The target was a glutaredoxin domain-containing protein from Oxalobacter, possibly one domain of a longer chain. Glutaredoxins are small proteins that commonly take part in thiol redox chemistry. All structures and all effects on binding given here came from computer prediction; none was measured at the bench.

Target sequence: MKESIEMYVVEGHEACELACRFLESKGIPFKKIVVGVDMNLAVEMWARSGCHTLPQIFIGYDHVGGLPDLLDMAESGELERRVKAD

The starting design was a 72-residue minibinder that laid two helices against the target.

Starting binder sequence: MSEEEERRVREVLSEMRRVLRRYERLLRARGEKGFSPDAVELFYNILKPQLKGLRSPEVVRRFYELIEEVER

In silico complex, binder last:
Amino acid sequence: MKESIEMYVVEGHEACELACRFLESKGIPFKKIVVGVDMNLAVEMWARSGCHTLPQIFIGYDHVGGLPDLLDMAESGELERRVKAD
Amino acid sequence: MSEEEERRVREVLSEMRRVLRRYERLLRARGEKGFSPDAVELFYNILKPQLKGLRSPEVVRRFYELIEEVER
Repeated sequence: MKESIEMYVVEGHEACELACRFLESKGIPFKKIVVGVDMNLAVEMWARSGCHTLPQIFIGYDHVGGLPDLLDMAESGELERRVKAD
Repeated sequence: MSEEEERRVREVLSEMRRVLRRYERLLRARGEKGFSPDAVELFYNILKPQLKGLRSPEVVRRFYELIEEVER
């Protein structure tokens, strides 16, 4: 996979857990940015995404969005295209 | 609440104050003011795991007072 996936999460947050499990079930590696470890990461997530909701997901420099956006990307086949290296 | 538990709550809320003031400064720099409900919910969601086992109506009230303080 040529592009990295990053996800901002909070421990124990249902949508965050679902998004993580979804990527794990597909064997897709990602970097988990745990917001509660350093509360300044909440400000960074907002500044980077324009959003206050959790999780927030990025592929490379592209802002995917949250869990619904990740699932939509997977359903359309775009997620698979992005994680395959040609 | 024990003295150790109160010290922990003060420490977490002090850190939250610094984070909220950084956020407020960035909002002002963009011409915005006041915290949206979504923003308040975000900061509450990151506070909760820090206060697991110590969260009481009194501690939650102190969080919301802190939101109001920073919004001033």

Helix 1 of the binder ran over the target's M39 and W46. Its E15, M16 and V19 met M39, while Y23, L26, L27 and R30 lined up on W46. Y23 also reached the target's H52 with a hydrogen bond, and R22 made one to N40. Helix 2 covered the other side: the binder's D38, A39 and L42 lay against H52, F43 touched A42 and V43, and I46 sat among V35, M39 and A42. Near its end, Q50 hydrogen-bonded to the backbone of G36. One oddity was that the binder's E15 sat close to the target's D38, which carries the same negative charge.

## Variant 1: Y23F, R30F

Predicted affinity after Y23F and R30F stood far below that of the parent, here the starting design, which was kept. In the parent, Y23 touched W46 and H52 and hydrogen-bonded to H52, and R30 lay against W46. The altered binder had no reliable predicted placement, so its new contacts could not be read. Phenylalanine keeps the ring of tyrosine but loses the hydroxyl, so a missing polar contact to H52 may have contributed. R30F changed too, and the two effects could not be separated.

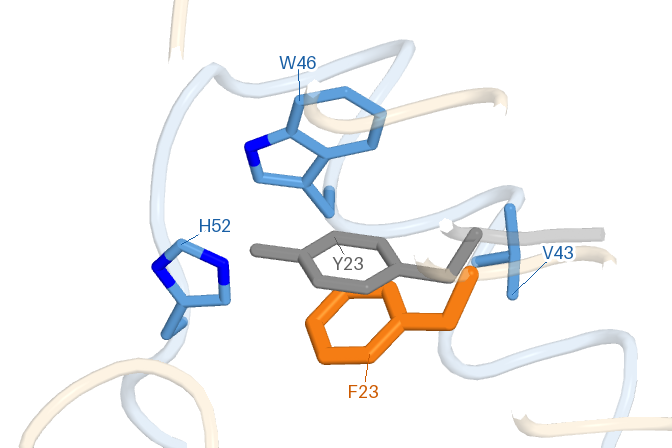
Y23F laid onto the earlier design's pose, with the old side chain in gray, the new one in orange and target residues V43, W46 and H52 in blue. In every panel, a dashed line is a polar contact in that particular model; some don't hold up in repeat predictions, and the text doesn't count them.

## Variant 2: L27A, D38E, Q50E

The way I see it, L27A, D38E and Q50E together were a predicted gain for binding, and a plain one. All three were carried into the new parent. On helix 1, A27 still touched W46 despite being much smaller than leucine. On helix 2, E38 kept its contact with H52. Residue 50 stayed against G36 but gave up its hydrogen bond to that residue's backbone. No contact was clearly improved, so the contacts did not explain the gain, nor did they show which mutation supplied it.

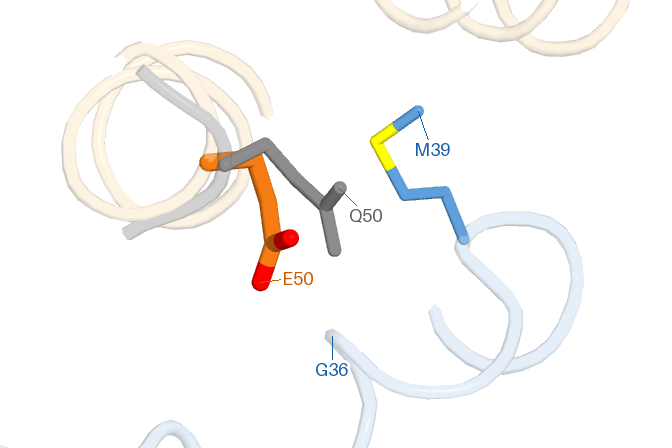
Q50E, with target residues G36 and M39.

## Variant 3: E15D, R30V, F43K

Applied to the parent, E15D, R30V and F43K strongly disfavored binding in the prediction, and none was kept. In this parent, E15 touched M39 and hydrogen-bonded to its backbone, R30 lay against W46 and A47, and F43 met A42 and V43. With all three changed, the model gave no trustworthy pose. F43K put a charged side chain where an aromatic ring had faced the nonpolar A42 and V43, a likely mismatch. Still, the loss belonged to the set, not to any one mutation.

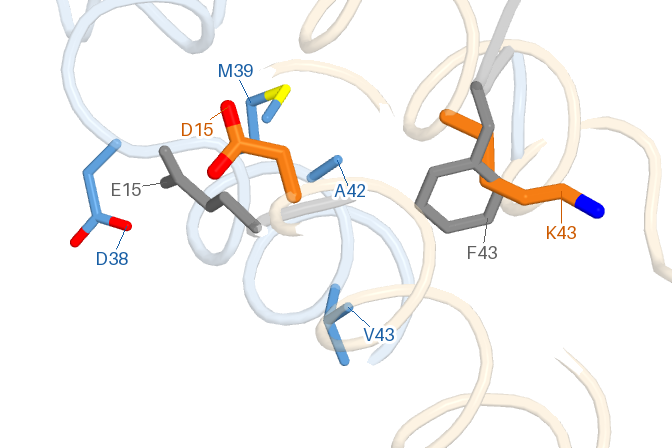
F43K and E15D laid onto the earlier design's pose, with target residues D38, M39, A42 and V43.

## Variant 4: V19A, G34P

Predicted affinity after V19A and G34P stood plainly above that of the parent, and both mutations were carried forward. V19, on helix 1, had touched M39 and N40; the smaller A19 kept only M39. G34 sat in the loop between the helices, with no steady target contact before or after its change to proline. Elsewhere, E50 picked up M39 while F43 let go of V43. Proline restricts the backbone, so a stiffer loop may have helped, but the contacts could not confirm that or divide the credit.

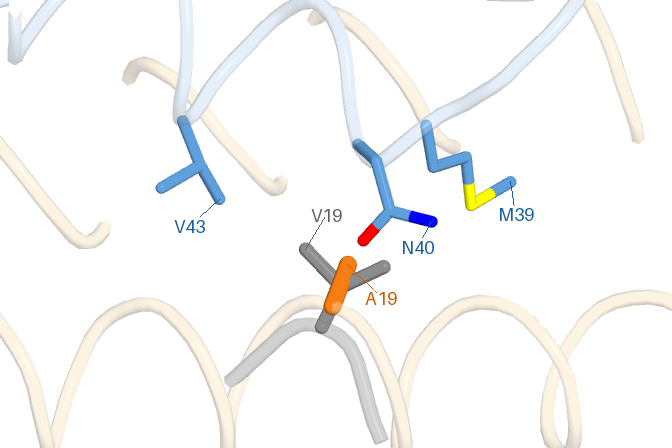
V19A, with target residues M39, N40 and V43.

## Variant 5: K33R, N45L

The way I see it, K33R and N45L together were a large predicted loss for binding, so the parent stood. K33 was a loop residue without a steady target contact, and arginine there kept the positive charge and found no contact either. N45, on helix 2, had only grazed V10, H13 and L54; L45 settled against H13. Meanwhile E15 lost everything it had at M39, including its hydrogen bond. N45L looked the likelier culprit, since it swapped a polar side chain for a greasy one, but this variant did not isolate it.

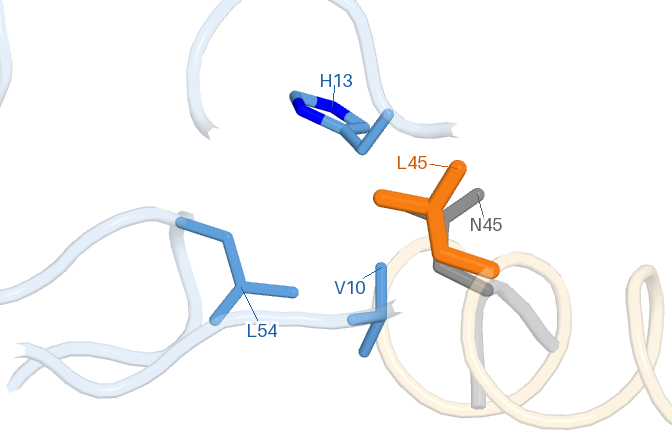
N45L, with target residues V10, H13 and L54.

## Variant 6: A39V, N45L

Applied to the parent, A39V and N45L strongly disfavored binding in the prediction, and both were dropped. A39, on helix 2, lay against H52, and the bulkier V39 still did. L45 again met H13 in place of N45's light touches on V10, H13 and L54. The I46 contact with A42 disappeared. N45L had now featured in two large predicted losses with different partners, which made leucine at 45 more suspect, though still not proven at fault.

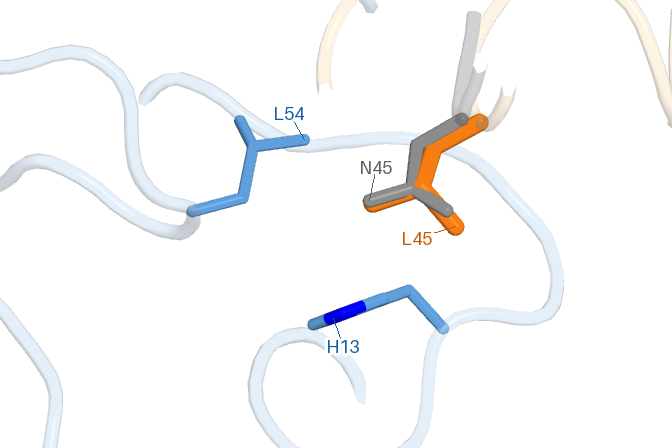
N45L in the presence of A39V, with target residues H13 and L54.

## Variant 7: E15F, A39K, N45S

Predicted affinity after E15F, A39K and N45S stood far below that of the parent, which remained in place. E15 had been holding M39 through contact and a backbone hydrogen bond, A39 had been against H52, and N45 had been at the edge near V10, H13 and L54. The predicted pose was too uncertain to show what replaced them. Phenylalanine cannot make the side-chain hydrogen bond that E15 made, which may be part of the cost. A39K and N45S remained equally open to blame.

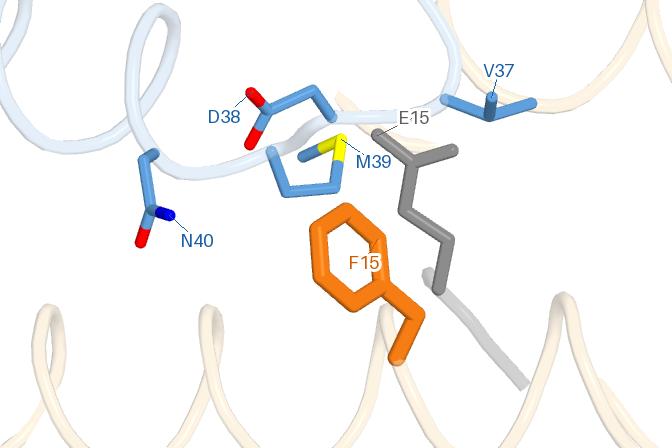
E15F, with target residues V37, D38, M39 and N40.

## Variant 8: E15R, L26Y

The way I see it, E15R and L26Y were a large predicted loss for binding, and neither was kept. On paper, arginine near the target's D38 should have turned a like-charge pair into an attractive one. Instead, R15 made only a faint contact with V37 and gave up M39. Y26 kept L26's contact with W46 and added V43. The binder's R22 gained a hydrogen bond to the backbone of the target's D38, but R30 lost A47, E38 lost H52 and I46 lost A42. The loss of E15's grip on M39 may have outweighed the better charge match, although L26Y could have contributed.

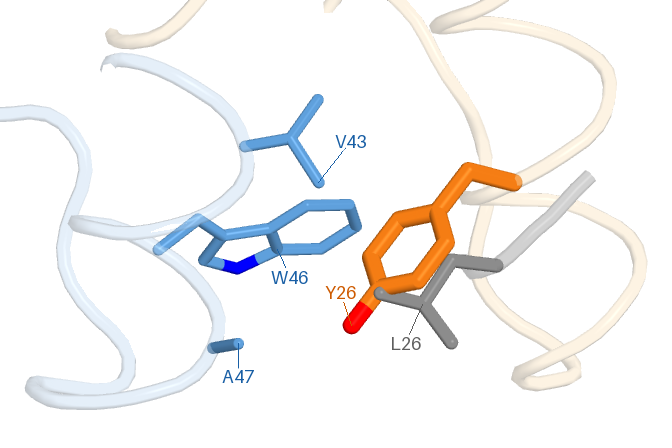
L26Y, with target residues V43, W46 and A47.

## Variant 9: E15Q, L26M, E50D

Applied to the parent, E15Q, L26M and E50D strongly disfavored binding in the prediction, so the parent was unchanged. Q15 touched V37 instead of M39, and E15's hydrogen bond to the M39 backbone was gone. M26 moved from W46 to V43. D50, one carbon shorter than glutamate, met V37 rather than G36 and M39. Helix 1 gained some contacts, including R22 to the target's D38 backbone, while R30, E38 and I46 each lost one. With three contact positions altered at once, no single cause stood out.

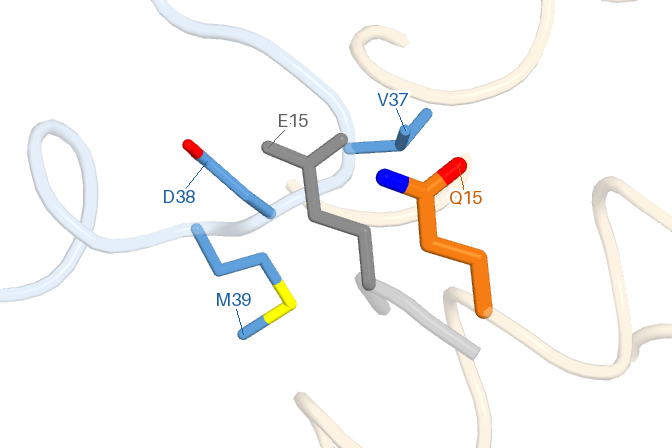
E15Q, with target residues V37, D38 and M39.

## Variant 10: F43W

Predicted affinity after F43W stood plainly above that of the parent, and W43 joined the design. This was a single mutation, so the predicted gain was its own. F43, on helix 2, had made only light contact with A42 and V43; W43 sat firmly against both. The larger aromatic surface probably suited this nonpolar patch better. The gain came even though E38 lost its contact with H52 and I46 lost A42.

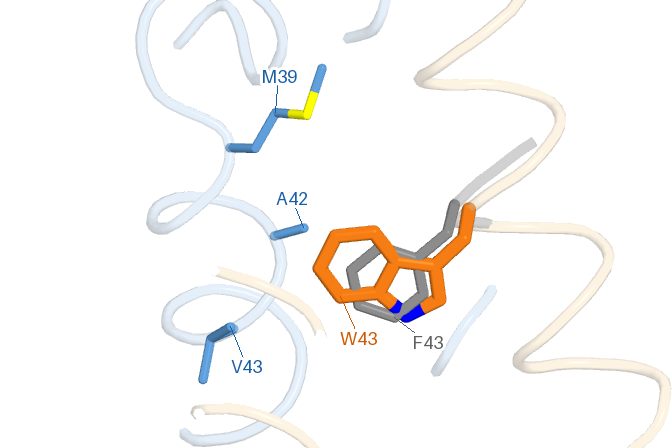
F43W, with target residues M39, A42 and V43.

## Variant 11: S36T

The way I see it, S36T was a predicted non-event for binding, and the parent kept its serine. S36 sat in the loop between the helices and only grazed H52. T36 made no steady contact, while Y23 picked up V43. Threonine is still small and carries a hydroxyl, so a slight change at the margin of the interface was a plausible reading.

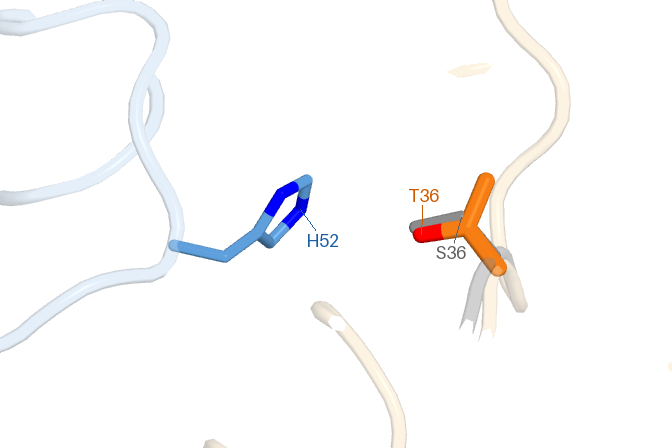
S36T, with target residue H52.

## Variant 12: R30M

Applied to the parent, R30M disfavored binding in the prediction, plainly though not drastically, and arginine stayed. R30, near the end of helix 1, touched W46 and A47 and hydrogen-bonded to the backbone of A47. M30 kept only W46. Methionine can supply nonpolar contact but not that side-chain hydrogen bond, which probably explained the drop. Here the mutation stood alone, so the result spoke directly for arginine.

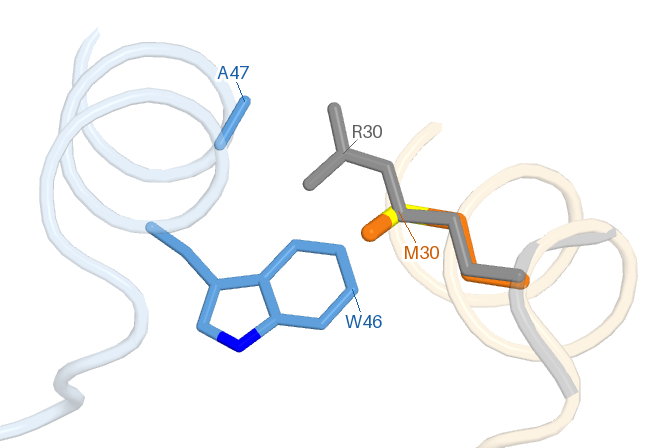
R30M, with target residues W46 and A47.

## Variant 13: Y23N, A39K, E50D

Predicted affinity after Y23N, A39K and E50D stood far below that of the parent, which carried on as it was. Y23 had covered W46 and H52 and hydrogen-bonded to H52, A39 had lain against H52, and E50 had touched G36. No dependable pose emerged for the altered binder. Asparagine is polar but has no aromatic ring to set against W46, a likely weakness. The other two mutations kept that from being a clean test.

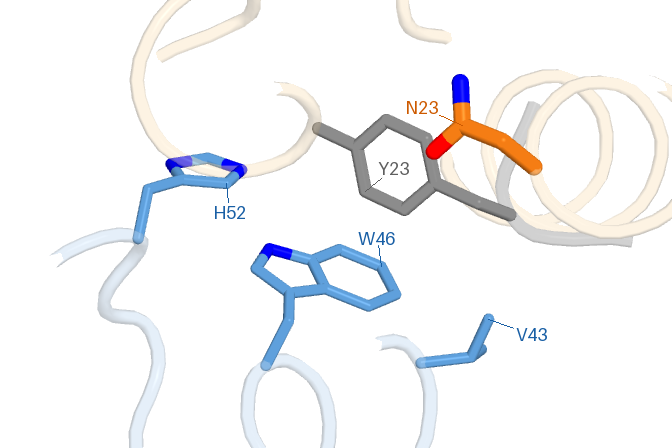
Y23N laid onto the earlier design's pose, with target residues V43, W46 and H52.

## Variant 14: E38Q, N45T

The way I see it, E38Q and N45T were a predicted non-event for binding, and the parent was left alone. Q38 touched H52 as lightly as E38 had, so removing the negative charge made little visible difference. T45 kept the same slight contacts with V10, H13 and L54 as asparagine. R22 and Y23 both gained V43. Threonine is small and partly polar, which may be why it passed here, though an offsetting effect from E38Q could not be excluded.

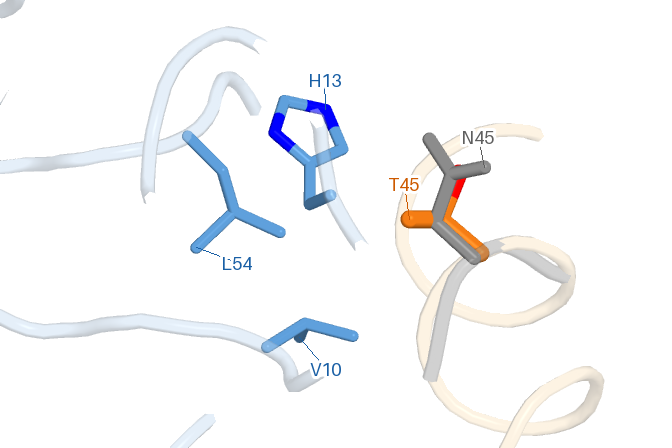
N45T, with target residues V10, H13 and L54.

## Variant 15: A27Y, E32A

Applied to the parent, A27Y and E32A strongly disfavored binding in the prediction, and neither went forward. A27 sat in the middle of helix 1 against W46, while E32, in the loop, only brushed that residue. The model could not place the changed binder with confidence. Tyrosine is far larger than alanine, so crowding beside W46 was a reasonable suspicion, but E32A had changed as well.

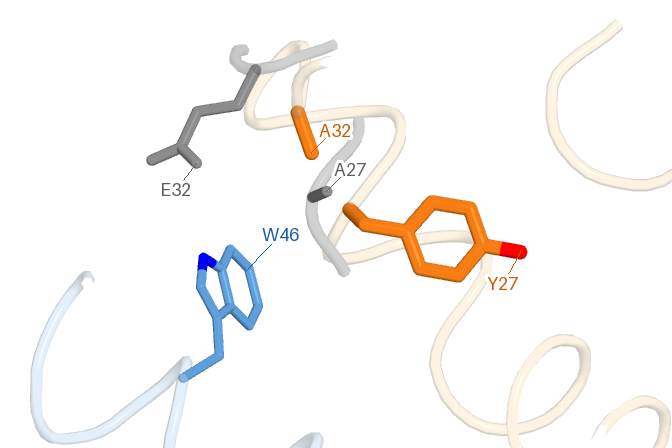
A27Y and E32A laid onto the earlier design's pose, with target residue W46.

## Variant 16: E50R

Predicted affinity after E50R stood level with that of the parent, and E50 was retained. Near the end of helix 2, E50 touched G36. R50 hydrogen-bonded to the G36 backbone and also met M39. Even a full reversal of charge brought no predicted change, which suggested that the sign of the charge mattered little here. The added contacts brought no visible benefit.

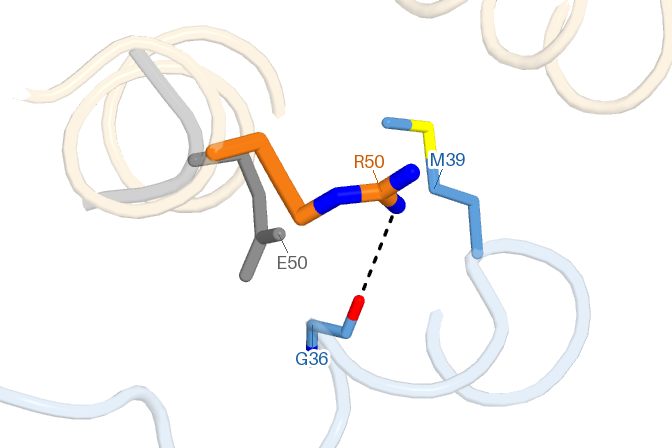
E50R, with target residues G36 and M39.

## Variant 17: E38D

The way I see it, E38D was a predicted non-event for binding, and the parent kept glutamate. At the start of helix 2, E38 made slight contact with H52; D38 of the binder made a fuller one. Both side chains are negative and differ by one carbon. The closer contact did not register as a gain, so this position appeared forgiving.

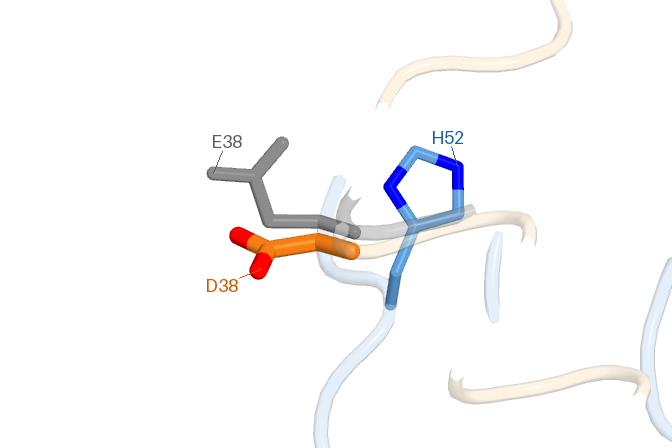
E38D, with target residue H52.

## Variant 18: A19S, W43F, E50Q

Applied to the parent, A19S, W43F and E50Q strongly disfavored binding in the prediction, and all three were rejected. S19 kept M39 and gained a hydrogen bond to the V37 backbone. F43 met M39 rather than A42 and V43, and Q50 met V37 rather than G36. E15 moved to V37, losing M39 and its hydrogen bond there. Losing tryptophan's larger surface probably hurt, but the contacts did not show how much each mutation cost.

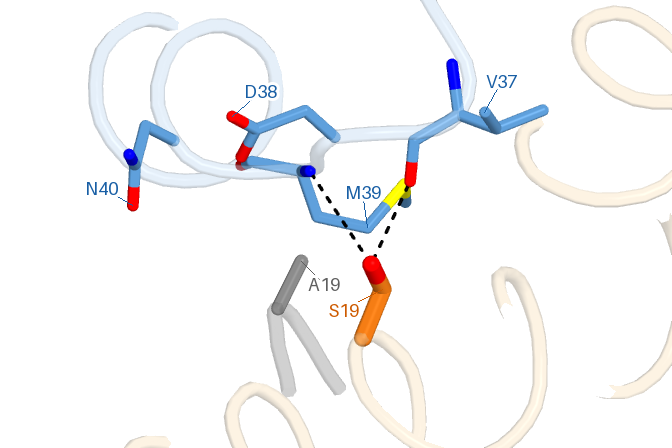
A19S, with target residues V37, D38, M39 and N40.

## The best design

The best design was the parent that had stood since F43W. It carried L27A, D38E, Q50E, V19A, G34P and F43W, and was predicted to bind far better than the starting design.

Final binder sequence: MSEEEERRVREVLSEMRRALRRYERLARARGEKPFSPEAVELWYNILKPELKGLRSPEVVRRFYELIEEVER

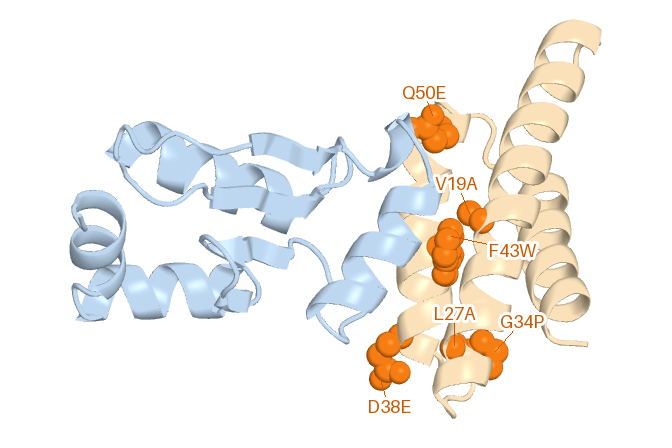
The whole final complex, with the target in pale blue, the binder in pale orange and the side chains that differ from the start as orange spheres.

## What this target wants from a binder

The predictions favored two helices that close over M39 and W46 of the target, with H52 and the A42–V43 patch covered alongside. The clearest lessons came from mutations made alone. Position 43 favored a large aromatic side chain, with tryptophan ahead of phenylalanine. Position 30 favored arginine, which joined contact with W46 to a hydrogen bond with the A47 backbone; methionine kept only part of that.

Other lessons were less certain because mutations came together. E15 was best left as glutamate: aspartate, phenylalanine, arginine and glutamine all appeared in large predicted losses, despite the like charge of the target's D38 nearby. Y23 and L26 also looked worth keeping, for contact with W46 and, for Y23, the hydrogen bond to H52. Alanine served at 19, 27 and 39, where larger or more polar replacements appeared only in losing sets, although the start's valine at 19 and leucine at 27 had also made contact. M16, L42 and I46 supplied nonpolar contact but were never varied.

Positions 36 and 38 tolerated small changes, and 50 accepted either glutamate or arginine, so the predictions gave little reason to expect much from them. The main things to avoid were leucine at 45, a charged side chain at 43, and any change that pulls E15 away from M39.